# Designing a minibinder for CutA

The target is the divalent-cation tolerance protein CutA from unclassified Candidatus Micrarchaeota.

Target sequence: MILLYVPCSSEKEALKIASAALNARLAACANYWNGKSAFNWKNKQVNTKECFLLLKTTPRKRLALERLIKQMHSYELPAIIGIKPYAVNKEFAFWANKQLK

Starting binder sequence: GLSDEELDEVLEIVTQAEERGDPDIDAIIAEAAKVIAKLQGRSEEEVKEELKRQMKSMIENNSAYEDLTDFKRLKIIIIIVTQ

Every structure and binding effect described here is a computed prediction, not a measurement.

## The binder's first helix, loop and fourth helix

How do p.Leu11Tyr, p.Ser63Val, p.Asp67Ser and p.Lys72Arg affect the starting binder, our first reference?

Prediction: They destabilize the complex. Leu11 in the binder's first helix packs against target Arg67, which tyrosine only grazes. Serine in the loop cannot keep Asp67's salt bridge to target Lys16, and binder Gln83 leaves target Leu26. New Arg67 contacts from binder Asp4 and Leu7 apparently do not compensate.

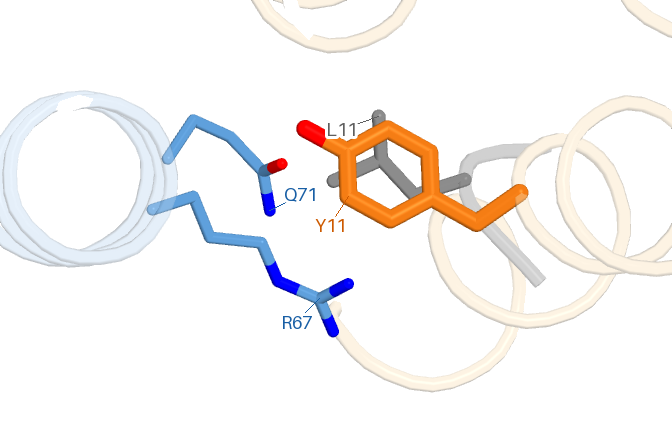
The p.Leu11Tyr edit beside target Arg67 and Gln71, with the old side chain gray, the new one orange and target residues blue. These views use one predicted model apiece and draw its polar contacts as dashes; the discussion ignores those that don't recur across predictions.

What follows from p.Ala64Tyr, p.Lys75Asn, p.Ile79His and p.Gln83Leu?

Prediction: The calculation strongly disfavors them and cannot place the binder reliably. Ile79 in the reference's fourth helix lies against target Ala64, Arg67 and Leu68. Polar histidine may suit that largely greasy patch poorly.

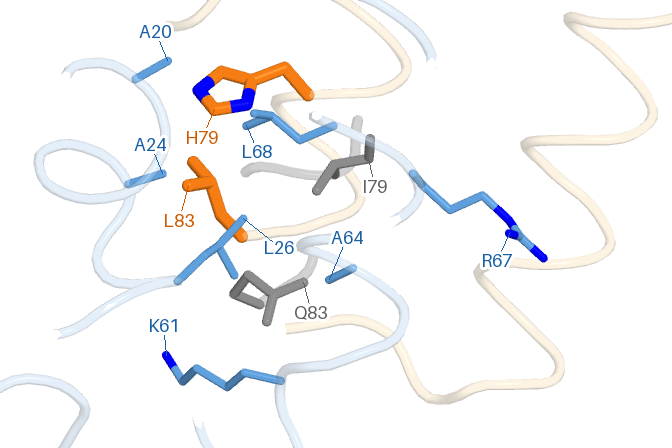
Edits p.Ile79His and p.Gln83Leu, overlaid on the reference pose, near target Ala24, Leu26, Ala64, Arg67 and Leu68.

What about p.Ala64Ser, p.Ile76Leu, p.Ile80Met and p.Gln83Gly?

Prediction: Affinity decreases sharply. Binder Leu76 reaches target Leu68 and Met72 as well as Gln71, and Met80 stays on target Ala24. However, Gly83 has no side chain to cover target Leu26, and binder Leu68 leaves target Met72, losses that may outweigh the gains.

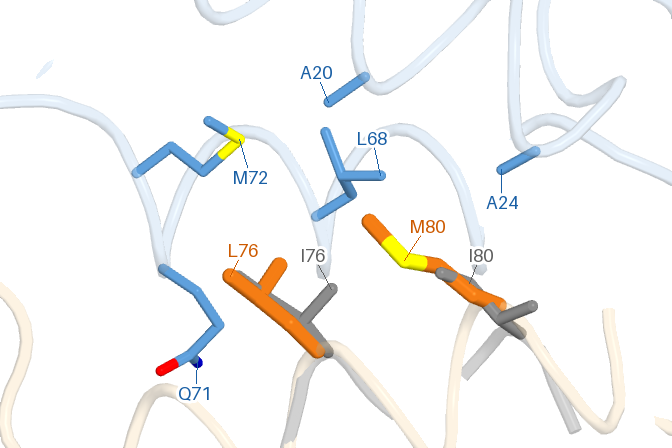
Edits p.Ile76Leu and p.Ile80Met with target Ala20, Ala24, Leu68, Gln71 and Met72.

Do p.Glu49Ala, p.Thr69Ser and p.Val81Ile matter?

Prediction: Affinity is essentially unchanged, and the reference stays. None of these positions holds a lasting contact with the target, before or after.

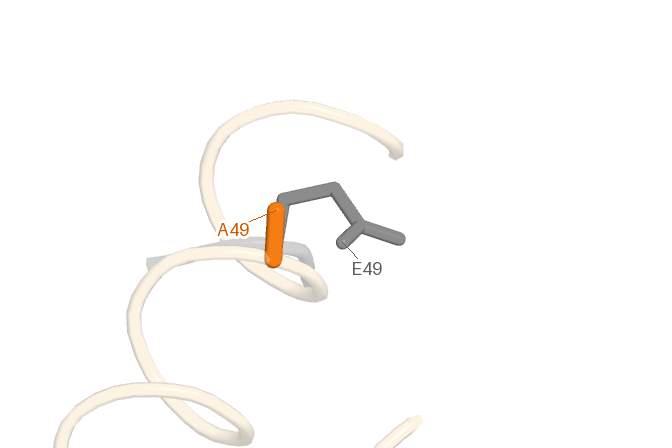
The p.Glu49Ala edit, with no target residue near enough to draw.

How does a candidate with p.Leu68Asn, p.Lys72Tyr and p.Ile76Ser fare?

Prediction: It binds far more weakly, with no dependable pose. In the reference, binder Leu68 rests on target Met72 and Ile76 on target Gln71. Smaller, polar replacements probably give up that hydrophobic packing.

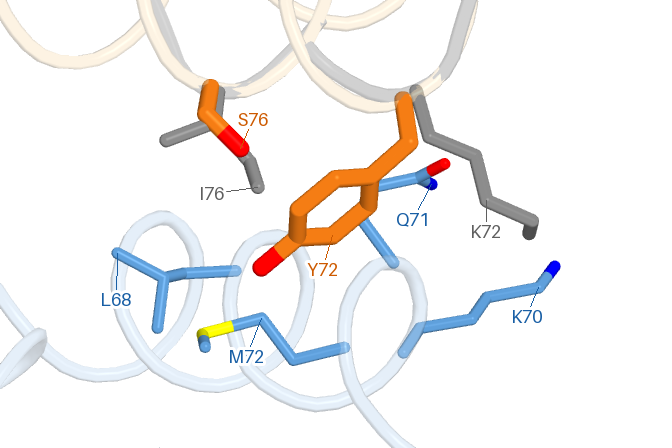
Edits p.Lys72Tyr and p.Ile76Ser, overlaid on the reference pose, with target Leu68, Lys70, Gln71 and Met72.

And with p.Leu7Thr, p.Ser63Arg and p.Ile80Thr?

Prediction: The calculation has no real preference, so the reference stands. Binder residue 7 shifts from target Ala64 to Arg67, and packing loosens at target Ala24, Leu26 and Leu68. Perhaps offsetting this, binder Glu66 gains a salt bridge to target Lys16, and Asp4 a backbone hydrogen bond with target Arg67.

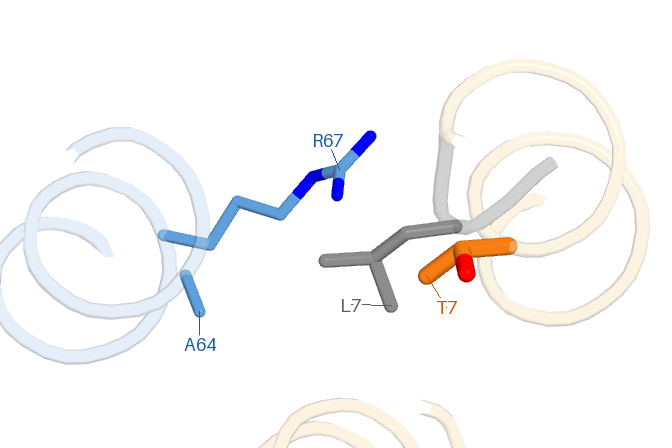
The p.Leu7Thr edit with target Ala64 and Arg67.

What do p.Leu11Val, p.Ser63Ala and p.Tyr65Phe do?

Prediction: Affinity decreases. Binder Phe65 keeps tyrosine's packing on target Ala20 and Met72, and residue 63 still just brushes target Lys16. The visible loss is at binder position 11, where valine seems too short to reach target Arg67.

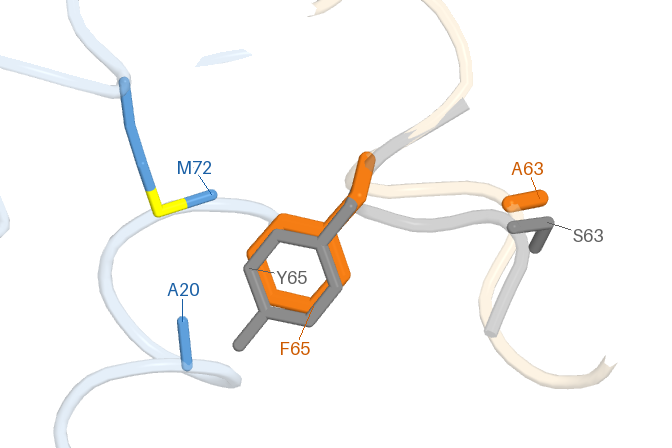
Edits p.Tyr65Phe and p.Ser63Ala near target Ala20 and Met72.

## Around target Arg67, Gln71 and Met72

What is the effect of p.Asp8Glu, p.Lys72Leu and p.Lys75Ser?

Prediction: The complex is greatly destabilized, and its arrangement is uncertain. In the reference, Asp8 pairs with target Arg67, and both lysines lie by target Gln71. Glutamate keeps the negative charge while two positive charges vanish, but the contacts do not reveal the cause.

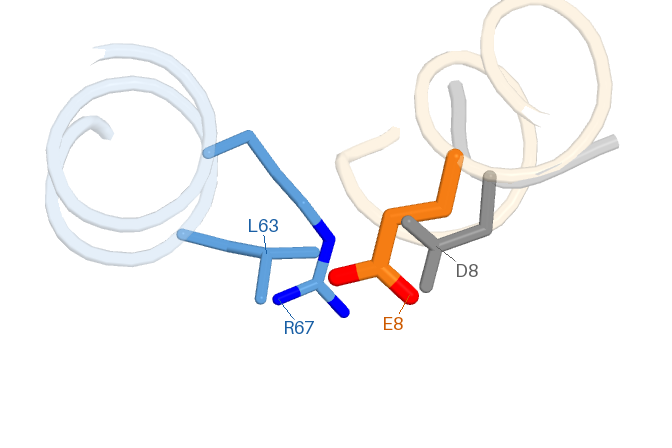
The p.Asp8Glu edit, overlaid on the reference pose, with target Leu63 and Arg67.

How do p.Leu7His, p.Tyr65Ile and p.Ile76Phe compare?

Prediction: They are heavily disfavored, yielding no trustworthy pose. The original binder residues pack on target Ala64, on Ala20 and Met72, and on Gln71, respectively. Losing the ring at 65 while adding rings at 7 and 76 may spoil the fit.

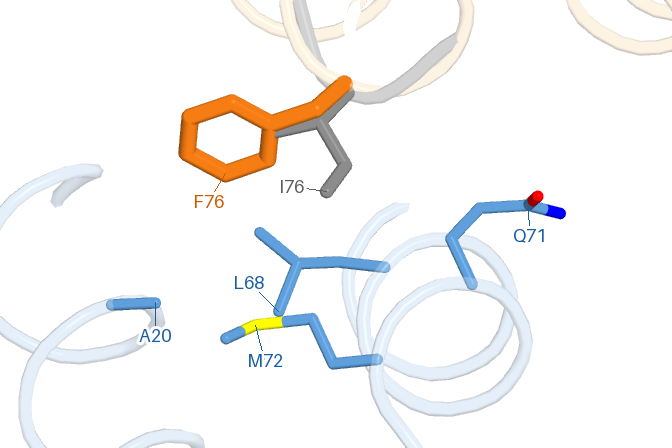
The p.Ile76Phe edit, overlaid on the reference pose, with target Ala20, Leu68, Gln71 and Met72.

Where do p.Tyr65Thr, p.Ile79Met and p.Ile80Val lead?

Prediction: Binding is much weaker, and no convincing complex emerges. Threonine offers less surface than binder Tyr65 does for target Ala20 and Met72. The other edits reshape the packing near target Leu68 and Ala24, so any could contribute.

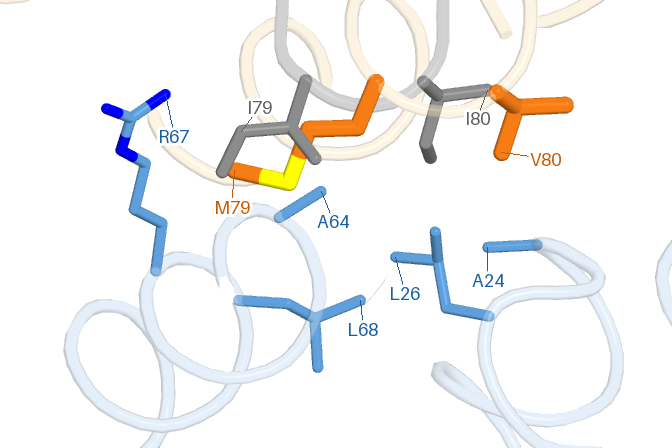
Edits p.Ile79Met and p.Ile80Val with target Ala24, Leu26, Ala64, Arg67 and Leu68.

What happens with p.Asp8Asn and p.Ile80Tyr?

Prediction: Affinity drops steeply, leaving the binder's placement unresolved. Neutral asparagine cannot reproduce Asp8's salt bridge to target Arg67, and tyrosine may be too bulky where Ile80 meets target Ala24.

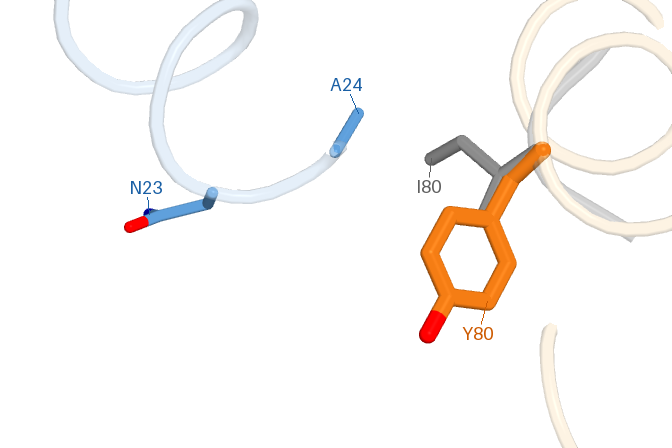
The p.Ile80Tyr edit with target Asn23 and Ala24.

## Around target Lys16 and Ala20

What does pairing p.Ala64Val with p.Val81Ile do?

Prediction: It stabilizes the complex, and this candidate becomes the reference. Alanine in the binder's loop only skims target Lys16 and Met72, whereas valine packs against Lys16, plausibly along its hydrocarbon stem. Binder Ile81 stays out of contact, though neither edit is tested alone.

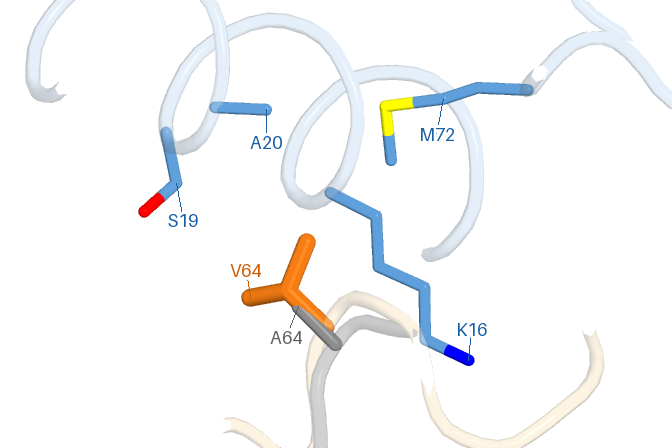
The p.Ala64Val edit with target Lys16, Ser19, Ala20 and Met72.

How does this reference respond to p.Leu7Ala, p.Tyr65Phe and p.Lys75Ser?

Prediction: Affinity holds about level, and the edits are not kept. Phe65 again covers target Ala20 and Met72, suggesting the hydroxyl is dispensable. Ser75 touches target Gln71 without lysine's hydrogen bond, and Ala7 loses target Ala64. Binder Asp4 and Gln83 gain hydrogen bonds, while Ile76 replaces Ile79 on target Leu68.

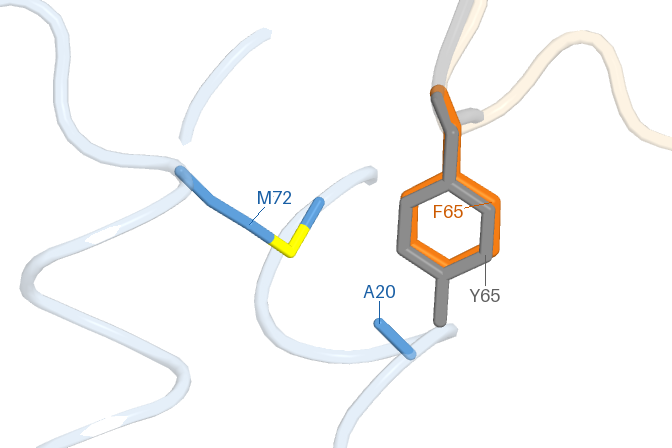
The p.Tyr65Phe edit with target Ala20 and Met72.

What results from p.Asp8Glu, p.Lys52Gln and p.Asp67Gly?

Prediction: The candidate binds more tightly and is the new reference. The longer Glu8 keeps the salt bridge to target Arg67 and adds packing on target Leu63. Binder Gln52 makes no lasting contact, and Gly67 gives up the bridge to target Lys16, which therefore appears nonessential.

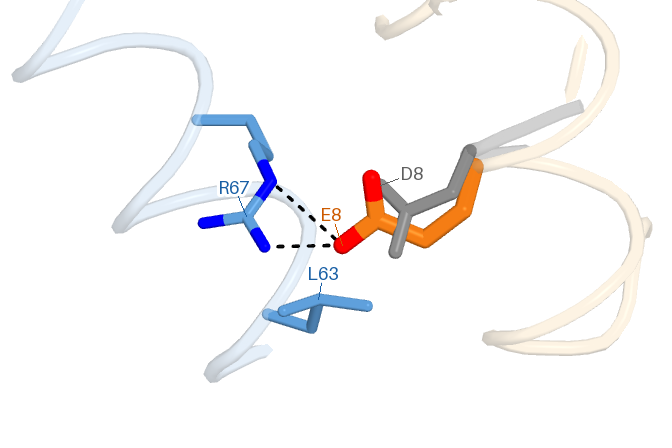
The p.Asp8Glu edit with target Leu63 and Arg67.

## The binder's amino terminus and the wider interface

What about p.Gly1Pro, p.Asp4Leu and p.Glu8Thr?

Prediction: They destabilize the complex severely. Leu4 still lies on target Leu63, but Thr8 offers target Arg67 a hydrogen bond in place of a salt bridge. Binder Leu7 leaves target Ala64, although Val64 gains target Ser19. Removing two acids near target Arg60 and Arg67 may be costly.

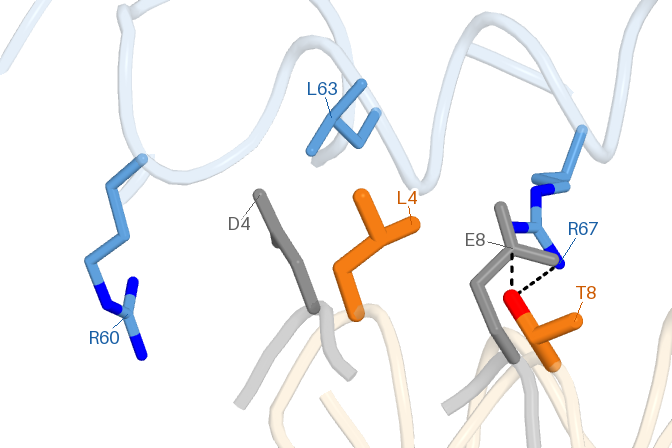
Edits p.Asp4Leu and p.Glu8Thr with target Arg60, Leu63 and Arg67.

How do p.Gly1Ser, p.Glu8Asp, p.Glu9Gln and p.Lys75Ser fare?

Prediction: The calculation favors them, and they carry forward into a new reference. Ser1 adds a hydrogen bond to target Arg60. The restored Asp8 bridges to target Arg67 without packing on Leu63, Ser75 keeps its packing but not the hydrogen bond to target Gln71, and Gln9 has no stable partner. Their separate contributions are unknown.

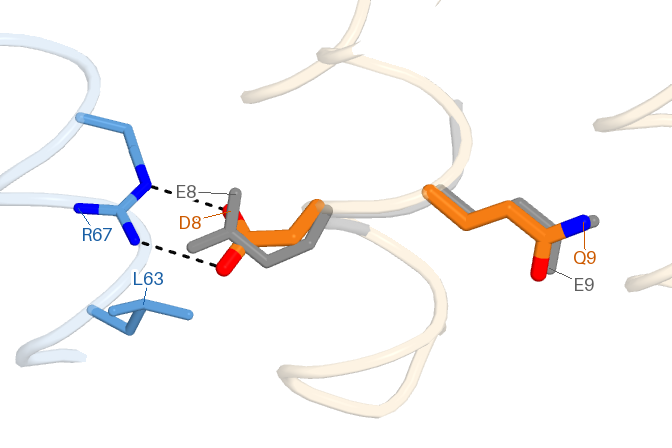
Edits p.Glu8Asp and p.Glu9Gln near target Leu63 and Arg67.

What follows from p.Asp8Gly, p.Leu11Thr, p.Tyr65Leu and p.Ile76Ala?

Prediction: Affinity decreases greatly. Each side chain shrinks: Gly8 and Thr11 hardly reach target Arg67, Leu65 keeps target Met72 but loses Ala20, and Ala76 only grazes target Leu68 and Gln71. New contacts from binder Asp4, Leu7 and Glu66 seem insufficient to compensate.

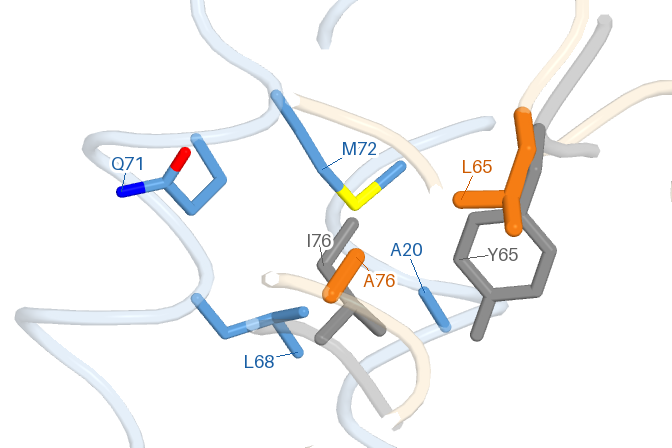
Edits p.Ile76Ala and p.Tyr65Leu with target Ala20, Leu68, Gln71 and Met72.

And from p.Ser63Arg, p.Leu68Phe, p.Lys72Met and p.Ile76Met?

Prediction: Binding weakens drastically, with no credible pose. In the reference, binder Leu68 packs on target Met72, while Lys72 and Ile76 pack on target Gln71. The replacements there are all hydrophobic, suggesting that greasiness alone is not enough.

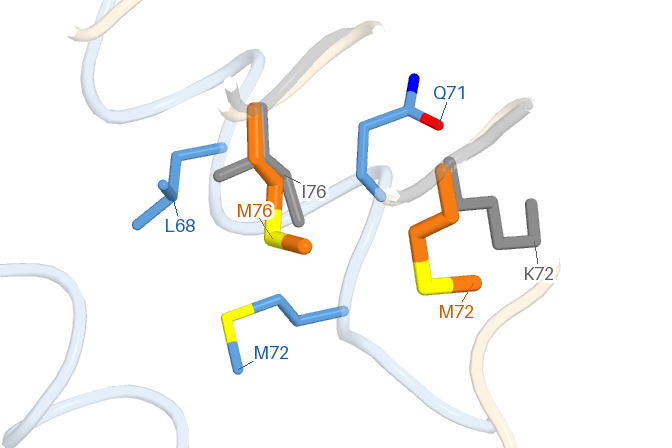
Edits p.Ile76Met and p.Lys72Met, overlaid on the reference pose, with target Leu68, Gln71 and Met72.

## What CutA asks of a binder

The best design carries p.Gly1Ser, p.Glu9Gln, p.Lys52Gln, p.Ala64Val, p.Asp67Gly, p.Lys75Ser and p.Val81Ile. It is predicted to bind far more tightly than the starting binder, with a confidently modelled interface.

Final binder sequence: SLSDEELDQVLEIVTQAEERGDPDIDAIIAEAAKVIAKLQGRSEEEVKEELQRQMKSMIENNSVYEGLTDFKRLSIIIIIITQ

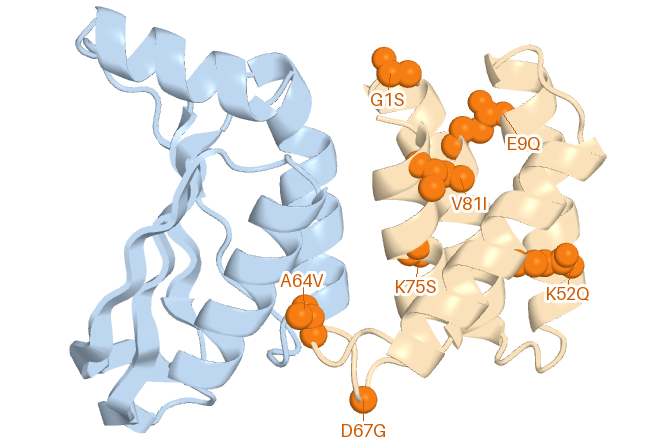
The final complex, with the target pale blue, the binder pale orange and side chains that differ from the start as orange spheres.

The predictions favor an acid, Asp or Glu, at binder position 8 to pair with target Arg67, and Leu11 packed against that same arginine. Nearby, the best design sets Ser1 on target Arg60, Asp4 on target Leu63 and Leu7 on target Ala64, though position 7 accepts smaller residues.

In the binder's loop, they favor Val64 and an aromatic residue at 65, plus Leu68, together covering target Lys16, Ala20 and Met72. In the fourth helix, they favor Ile76 against target Gln71 and Ile79 against target Ala64, Arg67 and Leu68. Binder Ile80 and Gln83 extend the interface to target Ala24 and Leu26, while Lys72 and Ser75 also meet target Gln71.

The calculation disfavors every candidate that neutralizes binder position 8, removes the ring at 65, or replaces Leu11, Leu68, Lys72, Ile76 or Ile79. These edits always come in combinations, so they are changes to avoid provisionally, with no single one shown to be responsible.